The binder covers a helical surface on the sensor protein TorS from Oceanospirillales. Leucines and aromatic residues lie among acidic side chains there, next to a polar stretch containing histidine, serines and asparagine. The binder is a nanobody, with three variable loops called CDR1, CDR2 and CDR3.

Target sequence: MEPVDFSVLDEFKELMGDEGEDEVRDLVALYLEDGPVQLEAMRSSLSSGDVETLKRAAHSFKSSCGNIGAIRLQGTCSELEQKAASGELGADCQTLITQAESSFAEVKAALGSYLAS

Starting nanobody: EVQLVESGGGLVQAGDSLRLSCTASGRISGNGLMAWFRQAPGKEREFVSVIGRLSGRTDYADSVRGRFSISADSAKNTVYLQMNSLKPEDTAVYYCAVGLFYDEDGPLDEGYYHHWGQGTQVTVSS

The two are predicted to dock like this:
Amino acid sequence: MEPVDFSVLDEFKELMGDEGEDEVRDLVALYLEDGPVQLEAMRSSLSSGDVETLKRAAHSFKSSCGNIGAIRLQGTCSELEQKAASGELGADCQTLITQAESSFAEVKAALGSYLAS
Amino acid sequence: EVQLVESGGGLVQAGDSLRLSCTASGRISGNGLMAWFRQAPGKEREFVSVIGRLSGRTDYADSVRGRFSISADSAKNTVYLQMNSLKPEDTAVYYCAVGLFYDEDGPLDEGYYHHWGQGTQVTVSS
Repeated sequence: MEPVDFSVLDEFKELMGDEGEDEVRDLVALYLEDGPVQLEAMRSSLSSGDVETLKRAAHSFKSSCGNIGAIRLQGTCSELEQKAASGELGADCQTLITQAESSFAEVKAALGSYLAS
Repeated sequence: EVQLVESGGGLVQAGDSLRLSCTASGRISGNGLMAWFRQAPGKEREFVSVIGRLSGRTDYADSVRGRFSISADSAKNTVYLQMNSLKPEDTAVYYCAVGLFYDEDGPLDEGYYHHWGQGTQVTVSS
């Protein structure tokens, strides 16, 4: 599965008309600023056992991933959210956060290539 | 940074109407959300209404549905909350909020909003 389904950004670009290219650049910039914040919140909340913060961070990143088409990372965040909601803060959550960090690096690279083209 | 300024609050009597405004400075993505929350004395902040900037879709808390109406003027980067048939239980500080990303699952939860205004007081006397 590719890290980003660019049809999502292409459709957003079309919907925004004349402003589409600027709107896509703004959305990607916001996403890239938000990602590290959510990843850090996930790591720190898992470490402290803060179920609500972990759940909220996973949900927020799931949502922002959906907005830019990061489908694989979105799925990882969804699974993490479900585990946090059930109170399962074990090794599985650490594995999912590590996967999310790796996937975000891939998404960032793919978005960079997309904007340059 | 997005900055939000609310206005239009005040003291009114039960049955009156008020219109709140929230003007955003800075760039808000077309895929974002603009919302109103409120906090009554001694209570937690609660969702009131939301509008999607791209879709134009609206939603309302059950307690205000049919009495309040949210709308937007994208040319002025402003969202409005028309509050009709006001009740004493509507007394609260009303906050404007912006979510930078569309969120189907979480628009009711304040934790998913990125920027907040300072709030405007609405007081409804009986």

All structures and binding effects here are model predictions, so experiments might show something different. Each candidate edits the running best, initially the starting nanobody, and is compared with it.

## Candidate 1: D103N

Does predicted binding get worse or better with D103N?

Prediction: Much worse, most likely. In CDR3, D103 hydrogen-bonds to target H59 and rests against H59 and S63. With asparagine, no reliable binding arrangement emerges. The two side chains are similar in size, so the negative charge may matter. D103 stays.

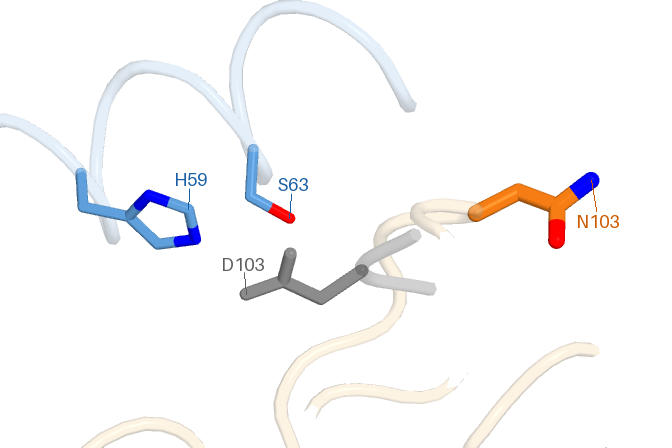
D103N overlaid on the earlier pose, with the old side chain gray, the new one orange, and target H59 and S63 blue. Dashes in these pictures mark polar contacts in a single prediction; the text follows the consensus of the predictions, so the two can differ.

## Candidate 2: G30N and K31 for N31

Are the CDR1 edits G30N and N31K together neutral for modelled binding?

Prediction: No, they are highly beneficial. G30 holds target E23 through a backbone hydrogen bond, while N30 hydrogen-bonds to E23 and also packs against it and target M16. K31 gives up N31's hydrogen bond to target N67 but lies along F12, L27 and N67. Nearby, binder R27 trades its salt bridge with target E23 for one with E33 and gains contact with L30.

The longer side chains plausibly cover more nonpolar surface, though neither edit can be credited alone. This becomes the running best.

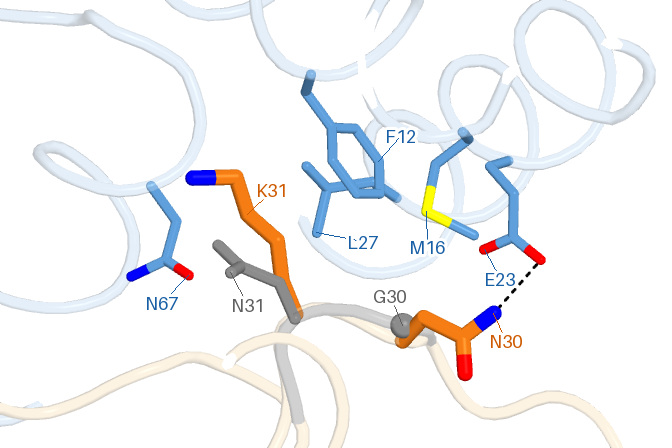
G30N and N31K with target F12, M16, E23, L27 and N67.

## Candidate 3: R27D

Is computed binding diminished in the R27D variant?

Prediction: Yes, greatly. R27 in CDR1 lies against target D26 and L30 and forms a salt bridge with E33. The variant cannot be placed with confidence, perhaps because those acidic neighbours repel aspartate. The edit is dropped.

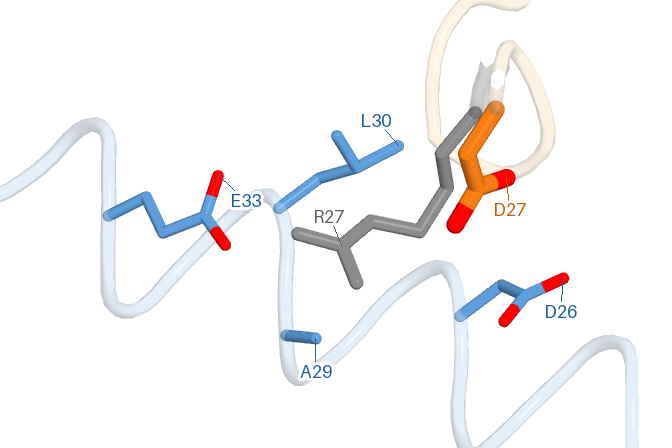
R27D overlaid on the earlier pose, with target D26, A29, L30 and E33.

## Candidate 4: D105S

Should we expect worse or better binding with D105S?

Prediction: Far worse, most likely. In the running best, D105 of CDR3 forms a salt bridge with target K62. Serine cannot supply that charge pairing, which may explain why the variant finds no dependable fit. D105 is retained.

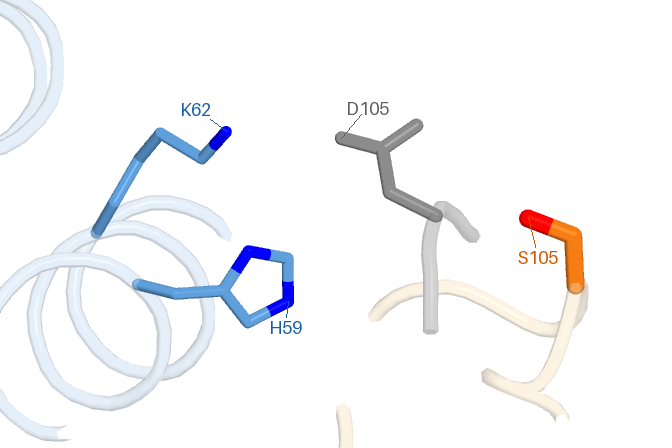
D105S superimposed on the earlier pose, with target H59 and K62.

## Candidate 5: Y102N and D109K

Is Y102N with D109K neutral as far as predicted binding goes?

Prediction: No, it is very detrimental. In CDR3, the Y102 backbone hydrogen-bonds to target S63 and N67, and D109 forms a salt bridge with target R56. The variant's placement is uncertain. Lysine could repel R56, and losing the aromatic ring could unsettle the loop, but the effects cannot be separated. Neither edit is kept.

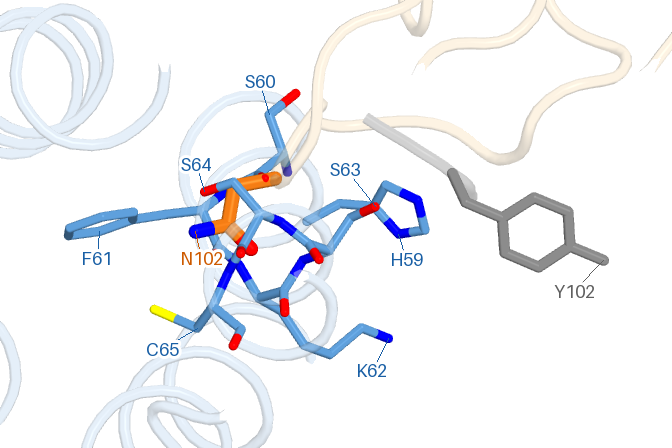
Y102N overlaid on the earlier pose, with target H59 through C65.

## Candidate 6: L100H

Does L100H diminish modelled binding?

Prediction: No, it enhances it. Leucine and histidine at this CDR3 position both rest against target L30. A more polar ring might suit the edge of a nonpolar patch, but the contacts do not explain the gain. H100 joins the running best.

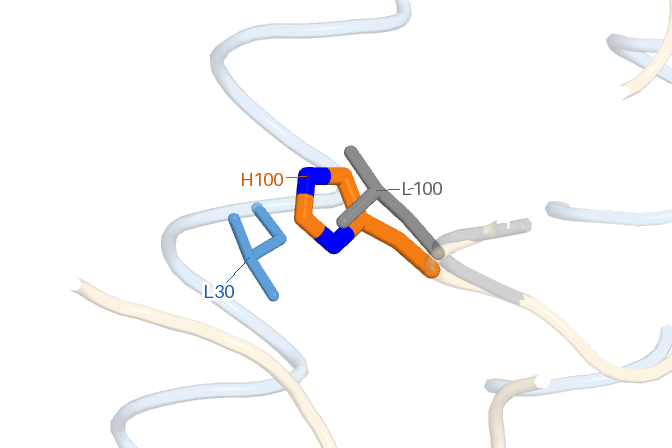
L100H beside target L30.

## Candidate 7: D103T

Does computed binding get worse or better with D103T?

Prediction: Much worse, most likely. Threonine hydrogen-bonds to target S63 but loses aspartate's hydrogen bond and packing with target H59. Binder Y102 also loses its backbone bond to S63. Together with D103N, this suggests that CDR3 needs the carboxylate here. D103 stays.

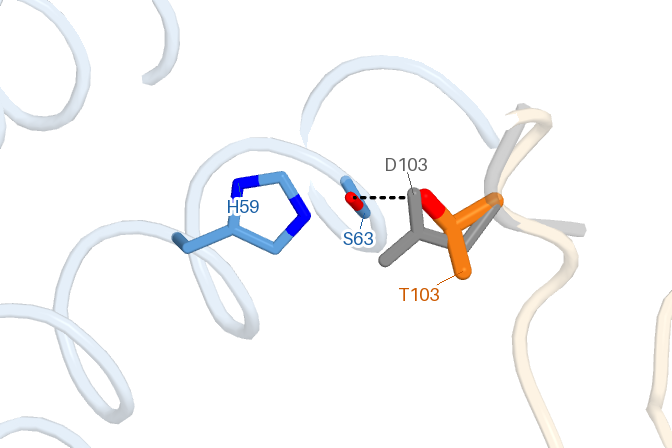
D103T with target H59 and S63.

## Candidate 8: R53K

Is R53K a neutral edit for predicted binding?

Prediction: Yes, about neutral. Neither side chain at this CDR2 position makes lasting contact with the target, and both are positive, which probably explains the tolerance. Binder Y112 gains contact with target S60 without clear benefit. The running best is unchanged.

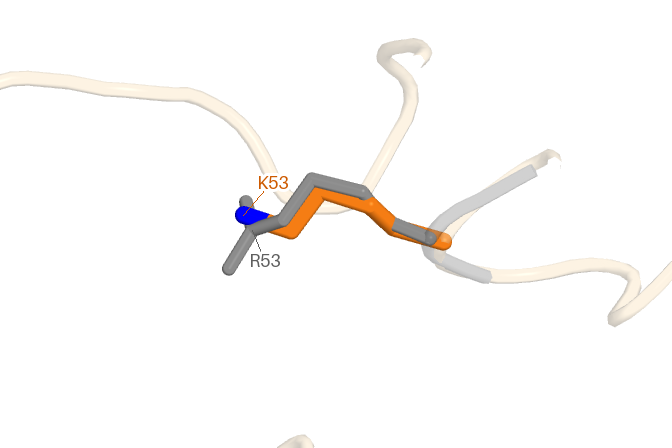
R53K, with no target residue close enough to draw.

## Candidate 9: S29T and H114R

Is expected binding diminished with S29T and H114R?

Prediction: Yes, diminished. S29 in CDR1 only grazes target F12, L27 and L30, whereas T29 packs against D26 and L27. In CDR3, R114 turns a faint contact with target D34 into a salt bridge.

Elsewhere, binder N30 swaps packing against target E23 for a backbone hydrogen bond, and binder D103 loses its packing against target H59. These disturbances may outweigh the new contacts. Both edits are dropped.

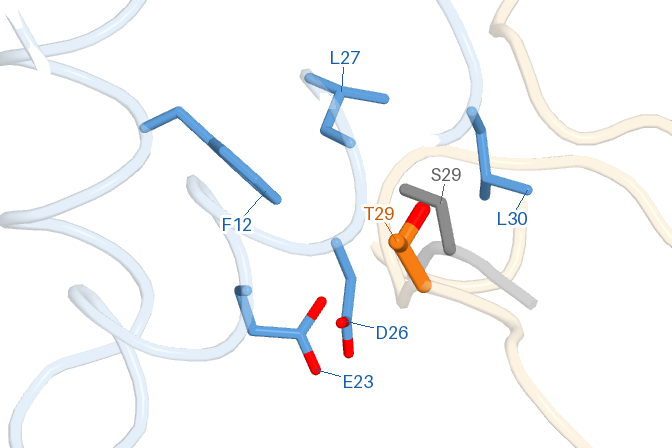
S29T with target F12, E23, D26, L27 and L30.

## Candidate 10: Y102F

Is modelled binding worse or better with Y102F?

Prediction: Worse, most likely. Phenylalanine keeps the backbone hydrogen bonds to target S63 and N67. Only the tyrosine hydroxyl is removed, so it appears useful in a way these contacts do not reveal. Y102 remains.

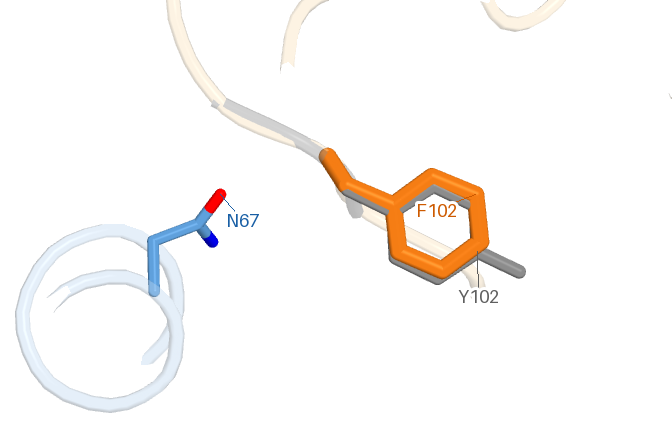
Y102F beside target N67.

## Candidate 11: H100W and G106T

Are H100W and G106T together neutral for computed binding?

Prediction: No, they are strongly detrimental. In CDR3, H100 sits against target L30 and G106 just brushes target H59. The variant has no convincing bound arrangement. Tryptophan may be too bulky, or threonine may restrict a bend that glycine allows. Neither is carried forward.

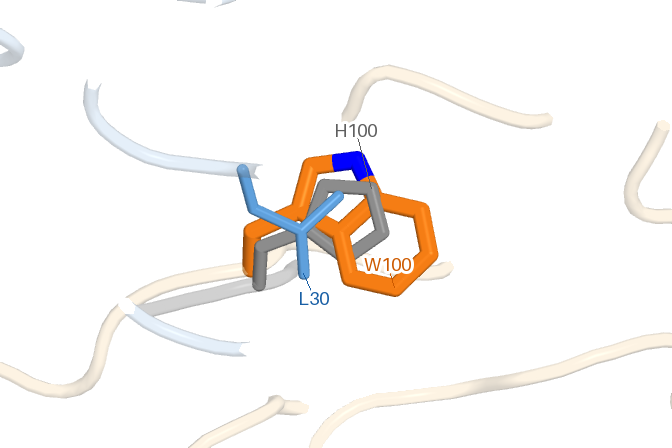
H100W beside target L30.

## Candidate 12: G99L

Is predicted binding diminished in the G99L variant?

Prediction: No, it is greatly enhanced. Neither glycine nor leucine at this CDR3 position touches the target consistently, so direct contacts offer no explanation. Leucine might fill space within the nanobody or limit the loop's flexibility. This becomes the running best.

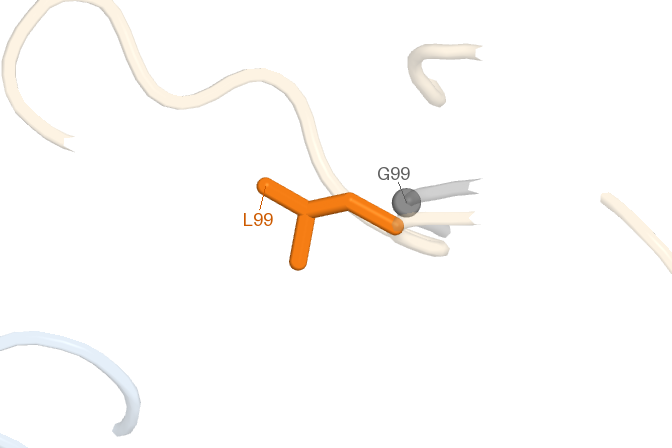
G99L, with no target residue near enough to show.

## Candidate 13: R27M

Does R27M make expected binding worse or better?

Prediction: Most likely neither. Methionine keeps arginine's packing against target D26 and L30, while losing contact with A29 and the salt bridges to D26 and E33. A long, uncharged side chain therefore seems sufficient here. The running best keeps R27.

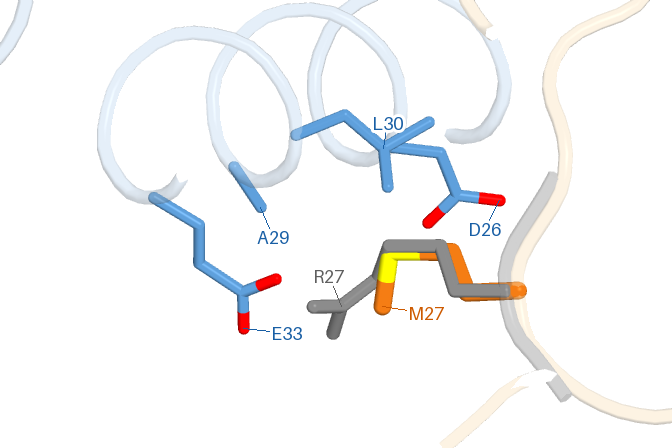
R27M with target D26, A29, L30 and E33.

## Candidate 14: F101S

Is F101S neutral as far as modelled binding goes?

Prediction: No, it is severely detrimental. F101 in CDR3 nestles among target L27, L30, Y31, D34, S64 and N67. With serine, the binder has no trustworthy placement, probably because a small polar group cannot fill the ring's space. F101 stays.

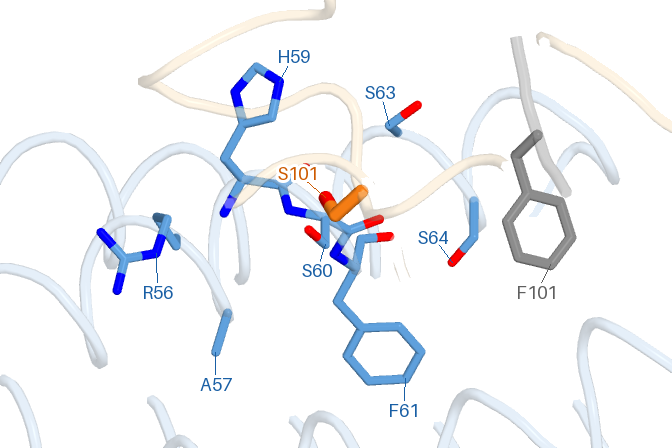
F101S overlaid on the earlier pose, with target R56, A57, H59, S60, F61, S63 and S64.

## Candidate 15: N30K

Does N30K diminish computed binding?

Prediction: No, it is about the same. N30 hydrogen-bonds to and rests against target E23. Lysine packs against target M16 and E23 and forms salt bridges with E19 and E23. The cost of ordering a flexible, well-hydrated side chain may offset those gains. N30 is retained.

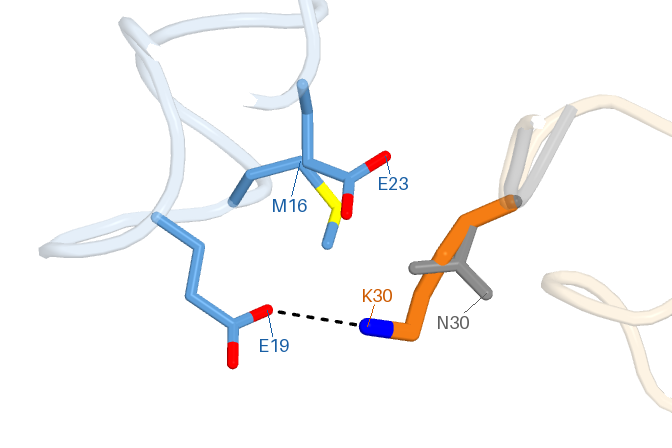
N30K with target M16, E19 and E23.

## Candidate 16: F101I and Y112R

Does predicted binding get worse or better with F101I and Y112R?

Prediction: Far worse, most likely. CDR3 loses both the F101 ring, seated by target L27, L30 and Y31, and the Y112 ring, set against target R56 and H59. No reliable complex emerges. Isoleucine may fit poorly and arginine may repel R56, so either could be responsible. Both are dropped.

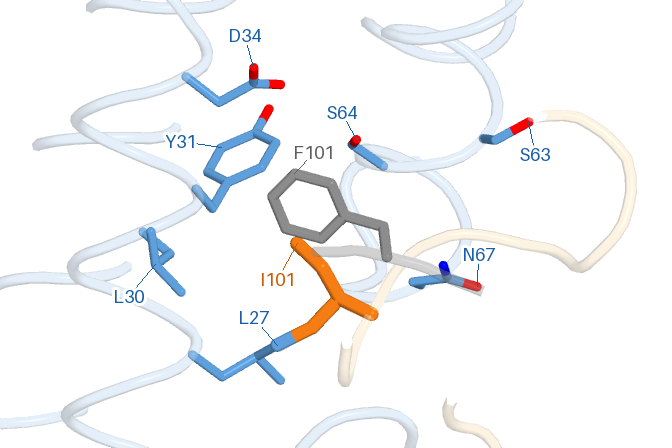
F101I with target L27, L30, Y31, D34, S63, S64 and N67.

## Candidate 17: Y102W and Y112N

Is Y102W with Y112N neutral for expected binding?

Prediction: No, it is detrimental. W102 preserves the backbone bonds to target S63 and N67. N112 hydrogen-bonds to target S60 but lacks tyrosine's packing against R56 and H59. The cost could come from that lost packing or from replacing Y102, as in Y102F. The running best is unchanged.

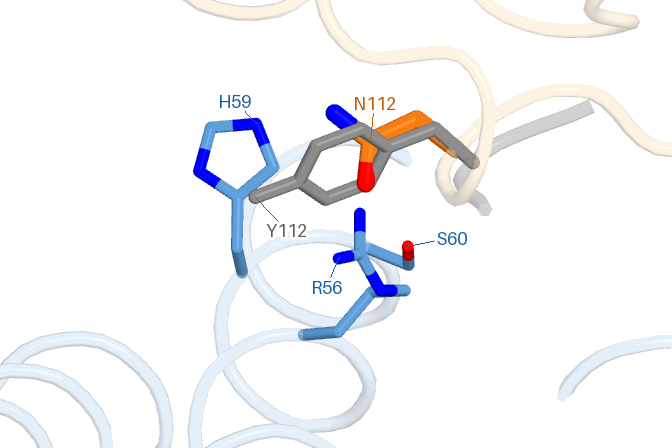
Y112N with target R56, H59 and S60.

## Candidate 18: R27H and N30D

Is modelled binding diminished with R27H and N30D?

Prediction: Yes, sharply. H27 touches and hydrogen-bonds to target D26 but lacks arginine's salt bridges and its reach to A29 and L30. D30 contacts target M16 and puts a negative charge near E23, where asparagine makes a hydrogen bond. Binder D103 also loses packing against target S63. Repulsion and shorter reach may both contribute. Neither edit is kept.

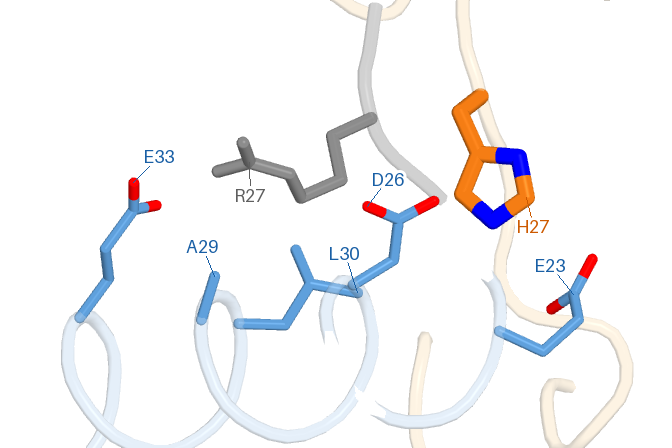
R27H with target E23, D26, A29, L30 and E33.

## What this target wants

The overall best is candidate 12, which carries G30N, N31K, G99L and L100H and is predicted to bind far better than the start.

Final nanobody: EVQLVESGGGLVQAGDSLRLSCTASGRISNKGLMAWFRQAPGKEREFVSVIGRLSGRTDYADSVRGRFSISADSAKNTVYLQMNSLKPEDTAVYYCAVLHFYDEDGPLDEGYYHHWGQGTQVTVSS

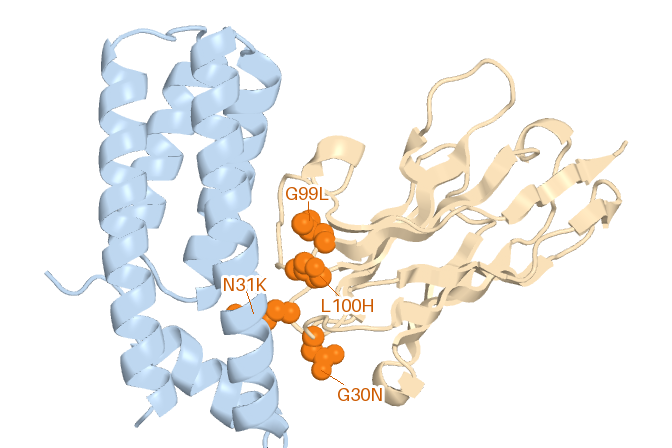
The final complex, with the target pale blue, the binder pale orange and side chains that differ from the start as orange spheres.

The predictions favor a CDR3 with aromatic F101 seated by target L27, L30 and Y31, aspartate at 103 facing target H59, and tyrosine at 102 with its backbone bonded to target S63 and N67. They also prefer aspartate to serine at 105, histidine to leucine at 100, and leucine to glycine at 99, although 99 makes no steady target contact. Binder Y112 against target R56 and H59, binder H114 bonded to target D34, and binder L54 against target F12 and L15 extend the interface, but none is edited alone.

In CDR1, the predictions favor N30 with K31, covering target E23, F12, L27 and N67, and lysine is tolerated at 30. Position 27 suits a long side chain, either arginine or methionine. They argue against placing acidic residues opposite target E23, D26 and E33, shrinking F101, or removing the charge of D103 or D105. An added salt bridge alone is no assurance of better predicted binding.